# Designing a nanobody against a YCII-related protein

The target is a YCII-related domain-containing protein, and the binder is a nanobody with three binding loops, CDR1 to CDR3.

Target sequence: MAKYLLLKHYRRATGPEPTEVGRIPMDQWTPEEVTAHIAFMNQVADDLRERGEFVDGQALSPDGSFVRSDGPGRPPVTDGPFAETKDLIAGWMIIDVDSQERAYEAAAYLSSAPGKGGEPINEWLEVRPFLEHPPTVTD

Starting nanobody: EVQLVESGGGLVQTGDSLRLSCAASGSTSSKYVIAWFRQAPGKQRELVARVFPNGFASYADFAKVRFTISRDTAKQTVYLQMSSLRPEDTAVYYCAVLRFGEYYWGQGTQVTVSS

The site on the target is a mostly helical face running from Glu32 to Arg51, together with Tyr109 and the segment from Pro114 to Pro120. Numbering is sequential along each chain rather than following an antibody scheme.

All structures and outcomes here are model predictions, not laboratory measurements. Each step mutates the parent sequence, meaning the best design so far, and is compared with it.

## Step 1: S58A and F100L

The outcome of S58A with F100L is a large predicted loss of binding. In the parent, binder Ser58 grazes target Gly117 and Gly118, while Phe100 in CDR3 lies against target Asp47 and Arg51, its backbone hydrogen-bonding to Asp47. The variant has no reliable pose, so contacts cannot explain the loss.

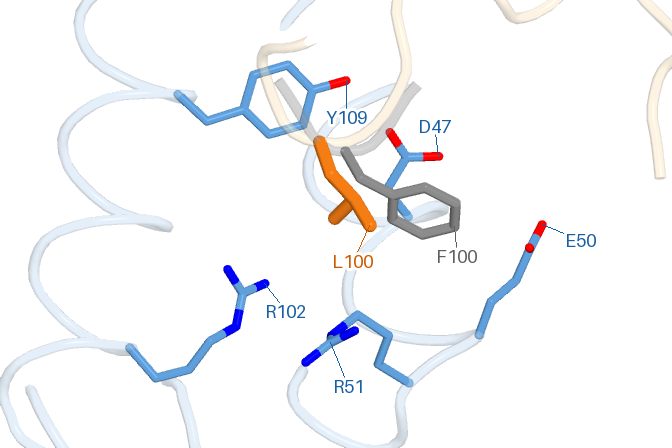
F100L beside target Asp47, Glu50, Arg51 and Tyr109, with the old side chain gray, the new one orange and target residues blue. Only one of the repeated predictions is pictured each time, with dashes for its possible hydrogen bonds; only those that persist from model to model count as bonds in the text.

## Step 2: V33P, N54L and F100L

The V33P, N54L, F100L variant is predicted to engage the target far less strongly than the parent, and its placement is uncertain. Binder Val33 normally touches target Phe40 and makes a backbone hydrogen bond to Gln43, while binder Asn54 bonds to the backbone of target Glu32. Proline lacks a backbone NH and leucine a polar side chain, so both bonds may be at risk.

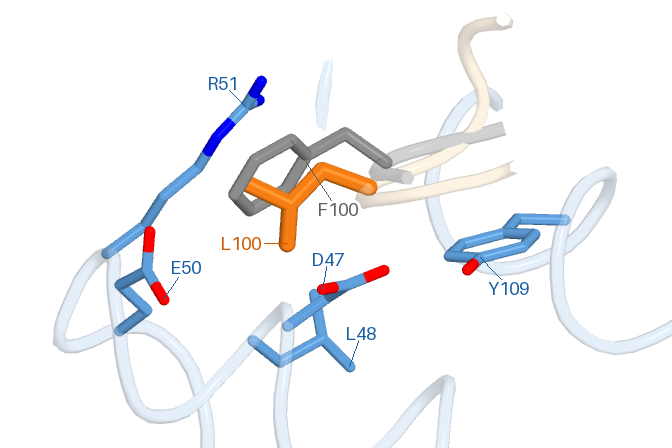
F100L laid onto the parent's pose, near target Asp47, Glu50 and Arg51.

## Step 3: F56Y and S58A

With F56Y and S58A, the binder is predicted to bind more readily. In CDR2, Tyr56 keeps phenylalanine's contacts with target Glu32, Glu33, Ala36, Gly117 and Gly118, and adds a hydrogen bond to Glu33. Binder Ala58 stays peripheral, like the serine. A hydroxyl meeting an acidic neighbor is the likely benefit, though it is not tested alone. Both mutations enter the parent sequence.

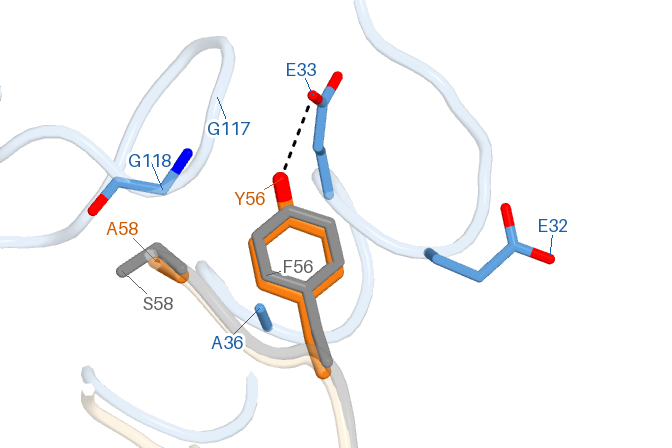
F56Y and S58A beside target Glu32, Glu33, Ala36, Gly117 and Gly118.

## Step 4: R50N and R99Y

R50N with R99Y brings a large loss of predicted binding and no dependable pose. In the parent, binder Arg50 hydrogen-bonds to the backbone of target Gly118, and binder Arg99 forms salt bridges with target Asp47 and Glu50. Removing two long, positive side chains plausibly suits this acidic surface poorly.

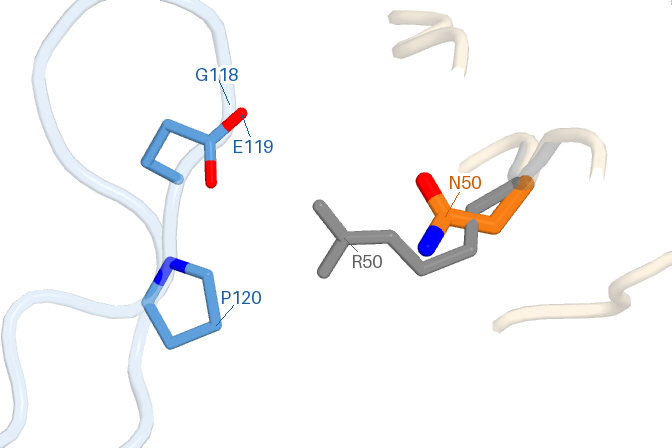
R50N laid onto the parent's pose, near target Gly118, Glu119 and Pro120.

## Step 5: Y56A, L98Y and G101P

The Y56A, L98Y, G101P variant is modelled as engaging the target much more weakly, without a settled position. Alanine removes the ring and hydroxyl that met target Glu33. Tyrosine may crowd the spot where binder Leu98 meets target Phe40 and Tyr109, and proline stiffens CDR3 where glycine only brushed Tyr109. Any of these could contribute.

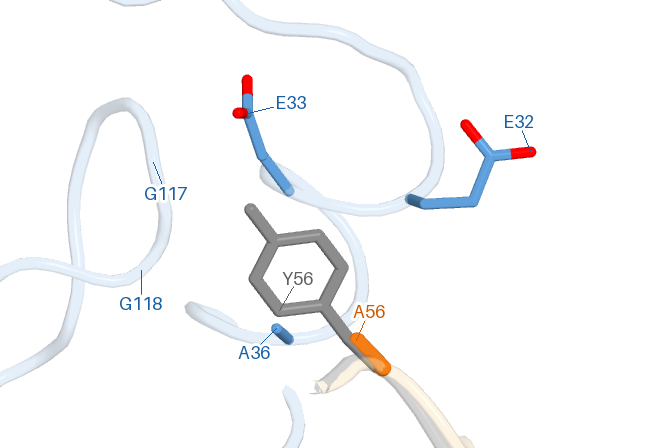
Y56A laid onto the parent's pose, near target Glu32, Glu33 and Ala36.

## Step 6: Y32K and I34M

Given Y32K and I34M, the binder is expected to bind more readily. In CDR1, Lys32 rests against target Gln43 as the tyrosine did, and adds a salt bridge to Asp47. Binder Arg99 gives up Asp47 but keeps target Glu50, so each acid now has its own positive partner, a plausible source of the gain. Binder position 34 makes no steady target contact before or after. Both mutations are kept.

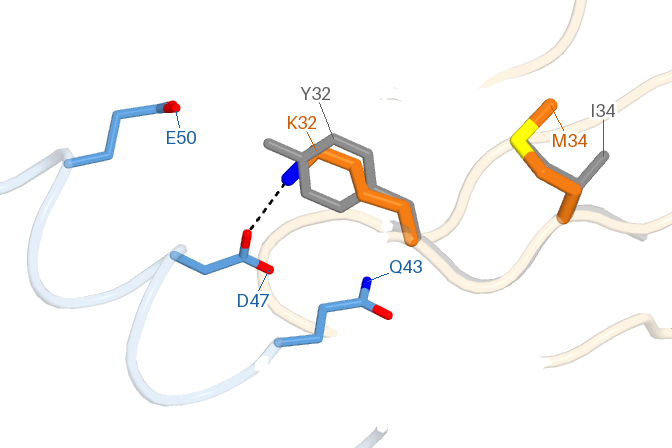
Y32K and I34M, with target Gln43, Asp47 and Glu50.

## Step 7: V33Y and G101V

The predicted outcome of V33Y with G101V is a steep loss of binding. Compact binder Val33 sits against target Phe40, where a tyrosine may not fit, and valine at 101 restricts a flexible backbone. With no trustworthy pose, both explanations are conjecture.

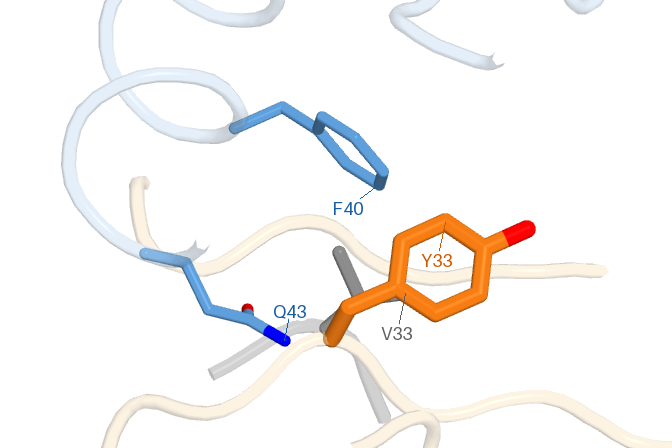
V33Y beside target Phe40 and Gln43.

## Step 8: L98T and R99I

The L98T, R99I variant engages the target far less strongly in the model, which cannot place it reliably. Threonine offers target Phe40 and Tyr109 less hydrophobic surface than leucine, and isoleucine cannot replace arginine's salt bridge to target Glu50.

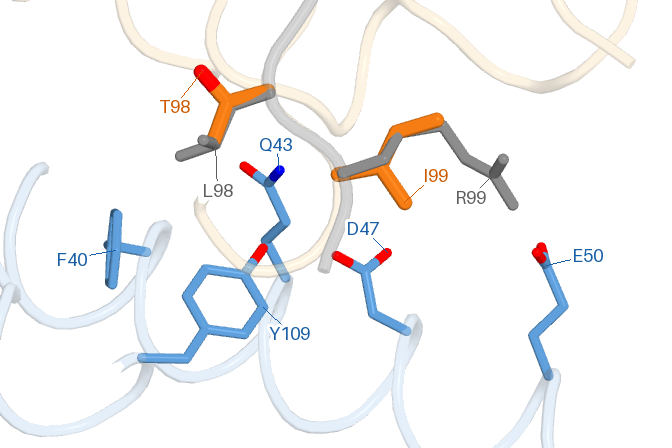
L98T and R99I laid onto the parent's pose, near target Phe40, Glu50 and Tyr109.

## Step 9: K31T, Y56R and G101M

Carrying K31T, Y56R and G101M, the binder is predicted to bind much less readily, with no clear pose. Binder Lys31 only skims target Gln43 and Asp46, and Gly101 is similarly marginal. Tyr56 has the most to lose: arginine matches the nearby target glutamates in charge, but may not reproduce the ring's fit.

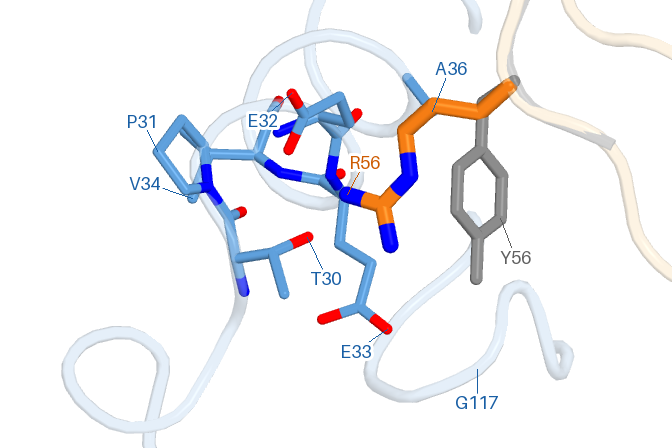
Y56R laid onto the parent's pose, near target Glu32, Glu33, Ala36 and Gly117.

## Step 10: K31Y and R50L

K31Y with R50L gives a large computed loss of binding and an unresolved pose. Leucine's side chain cannot make binder Arg50's hydrogen bond to target Gly118, and tyrosine removes a positive charge near target Asp46. Their separate effects are unknown.

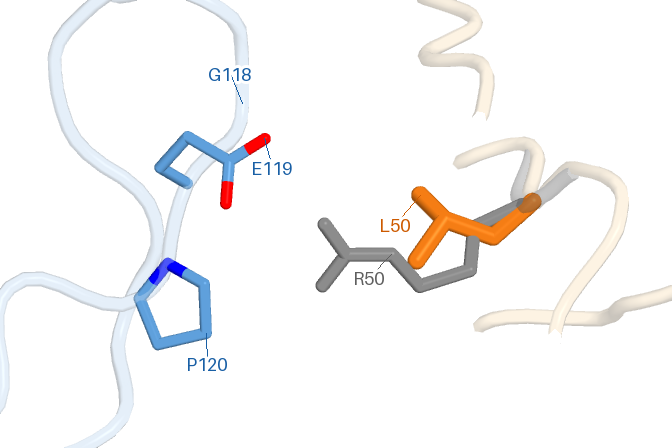
R50L laid onto the parent's pose, near target Gly118, Glu119 and Pro120.

## Step 11: N54P and Y56R

The N54P, Y56R variant is expected to engage the target far more weakly, and no convincing pose emerges. Binder Asn54 and Tyr56 bond to target Glu32 and Glu33 respectively, and both cover Ala36. Replacing them together probably disturbs CDR2's hold on this helix.

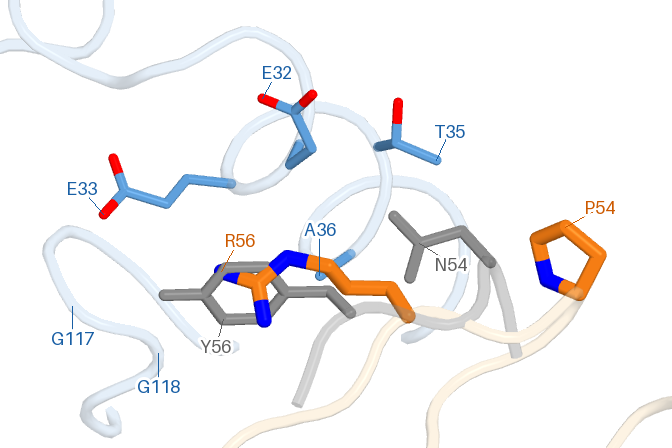
Y56R and N54P beside target Glu32, Glu33, Thr35 and Ala36.

## Step 12: N54Y and L98Q

With N54Y and L98Q, the binder is predicted to bind far less readily. Binder Tyr54 touches target Thr35 and Ala39, but loses asparagine's Ala36 contact and hydrogen bond to Glu32. Binder Gln98 only grazes target Phe40 and Tyr109, and leucine's backbone bond to Gln43 is gone. A polar amide seems a poor partner for these rings, though both loops lose contacts.

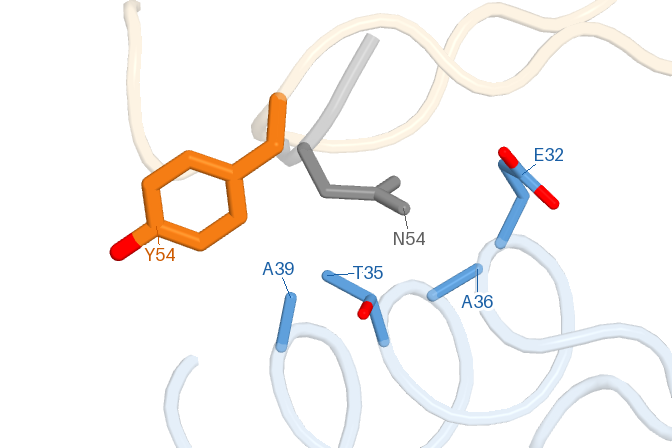
N54Y beside target Glu32, Thr35, Ala36 and Ala39.

## Step 13: F52P and F100Y

The outcome of F52P with F100Y is a large modelled loss of binding, with placement in doubt. Proline removes the binder ring that lay against target Ala36 and Pro114, and may reshape CDR2. Tyrosine at 100 merely adds a hydroxyl near target Asp47, Glu50 and Arg51, but its own effect is hidden.

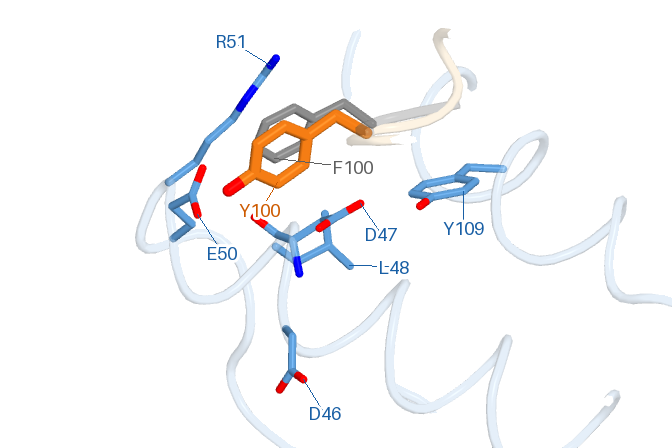
F100Y laid onto the parent's pose, near target Asp47, Glu50 and Arg51.

## Step 14: R50H, A58V and F100K

The R50H, A58V, F100K variant shows much weaker predicted engagement and no reliable pose. Histidine may be too short to reach target Gly118, valine adds bulk beside that glycine, and lysine brings positive charge toward target Arg51. None is tested separately.

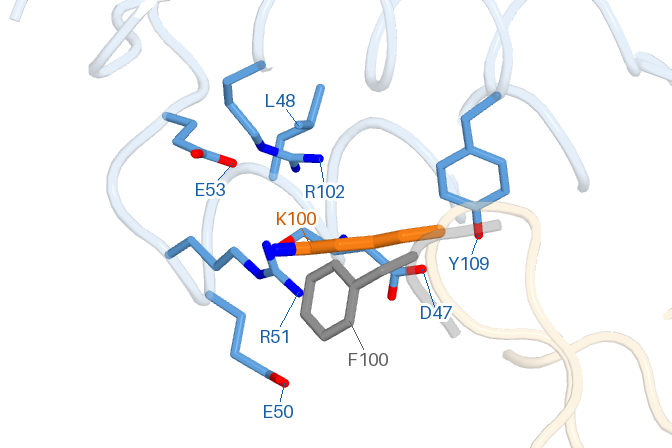
F100K laid onto the parent's pose, near target Asp47, Glu50 and Arg51.

## Step 15: Y56L and A58G

With Y56L and A58G, the binder is computed to bind much less readily. Binder Leu56 still touches target Glu32, Glu33 and Ala36, but loses the hydrogen bond and both Gly117 and Gly118. Binder Gly58 makes no steady contact. Although binder Arg50 gains contact with target Pro120, the result suggests that tyrosine's span across both target segments matters.

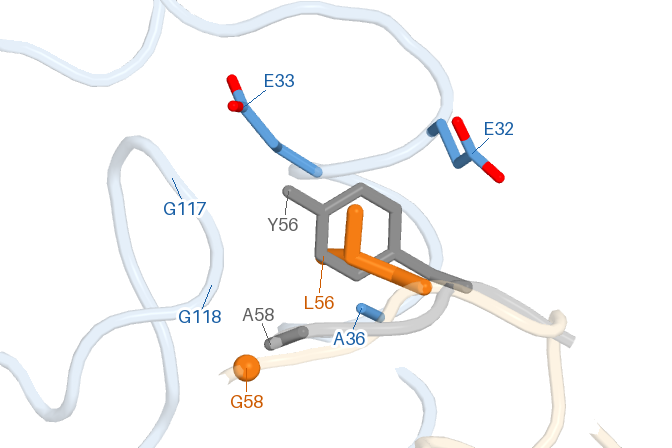
Y56L and A58G beside target Glu33, Ala36, Gly117 and Gly118.

## Step 16: A57G, F100L and G101D

A57G, F100L and G101D together yield a predicted gain in binding. Binder Asp101 now rests against target Tyr109, which glycine hardly reached. Binder Leu100 keeps the backbone bond to target Asp47 and the contacts with Asp47 and Arg51, but not Glu50. Binder position 57 has no steady contact either way. The Tyr109 contact may help, and leucine at 100 proves acceptable here despite steps 1 and 2. All three mutations are carried forward.

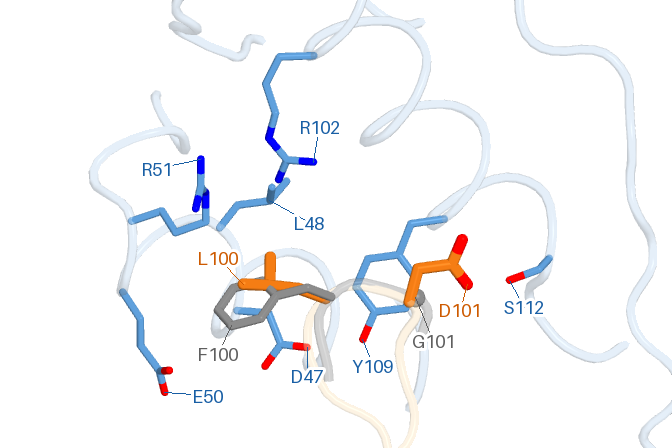
F100L and G101D beside target Asp47, Arg51 and Tyr109.

## Step 17: Y56R and D101M

The Y56R, D101M variant is predicted to engage the target far less strongly, with no dependable pose. It replaces both the tyrosine bonded to target Glu33 and the aspartate against target Tyr109. Arginine at 56 again accompanies a loss, though never as the sole mutation.

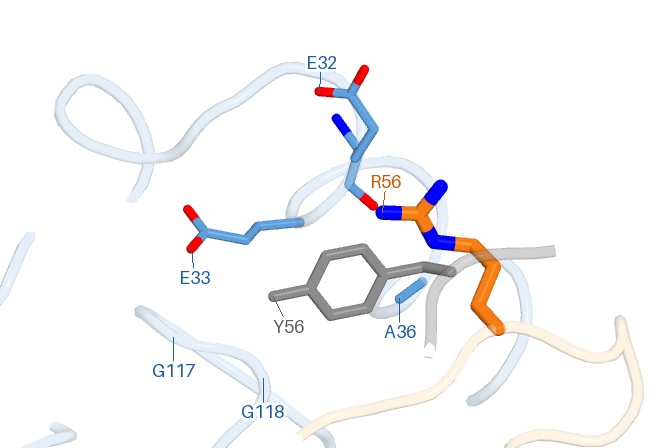
Y56R beside target Glu32, Glu33, Ala36, Gly117 and Gly118.

## What the predictions favor

The best design comes from step 16 and carries Y32K, I34M, F56Y, A57G, S58A, F100L and G101D. Its predicted binding is far better than the starting nanobody's, and its interface is modelled with confidence.

Final nanobody: EVQLVESGGGLVQTGDSLRLSCAASGSTSSKKVMAWFRQAPGKQRELVARVFPNGYGAYADFAKVRFTISRDTAKQTVYLQMSSLRPEDTAVYYCAVLRLDEYYWGQGTQVTVSS

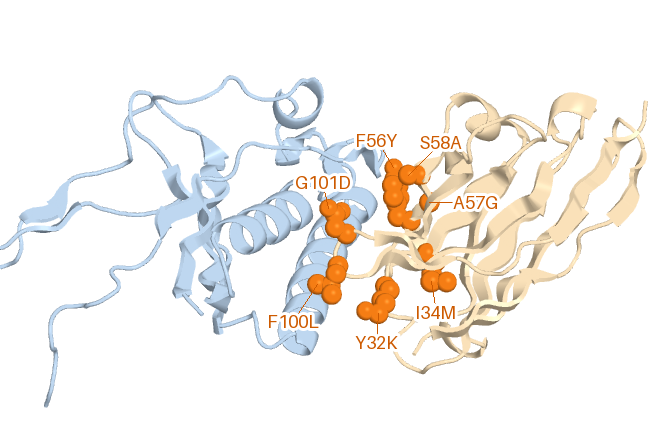
The final complex, with the target pale blue, the binder pale orange and side chains that differ from the start as orange spheres.

The predictions favor positive side chains facing the target's acidic helix: binder Lys32 pairs with target Asp47 and Glu50, and binder Arg99 with Glu50. Around target Phe40 they favor hydrophobic binder residues, namely Val33, Phe52 and Leu98, with Val33 and Leu98 also bonding to target Gln43 through their backbones.

CDR2 appears to need well-placed hydrogen bonds: Arg50 to target Gly118, Asn54 to target Glu32, and Tyr56 to target Glu33, with its ring reaching Gly117. In CDR3, leucine or phenylalanine at 100 can lie against target Asp47 and Arg51, and Asp101 meets target Tyr109.

The predictions discourage removing either interface arginine, replacing Tyr56 with a nonaromatic residue, putting polar or bulky residues at 98, and adding prolines to the contact loops. Because every step combines mutations, these preferences remain inferences about individual positions.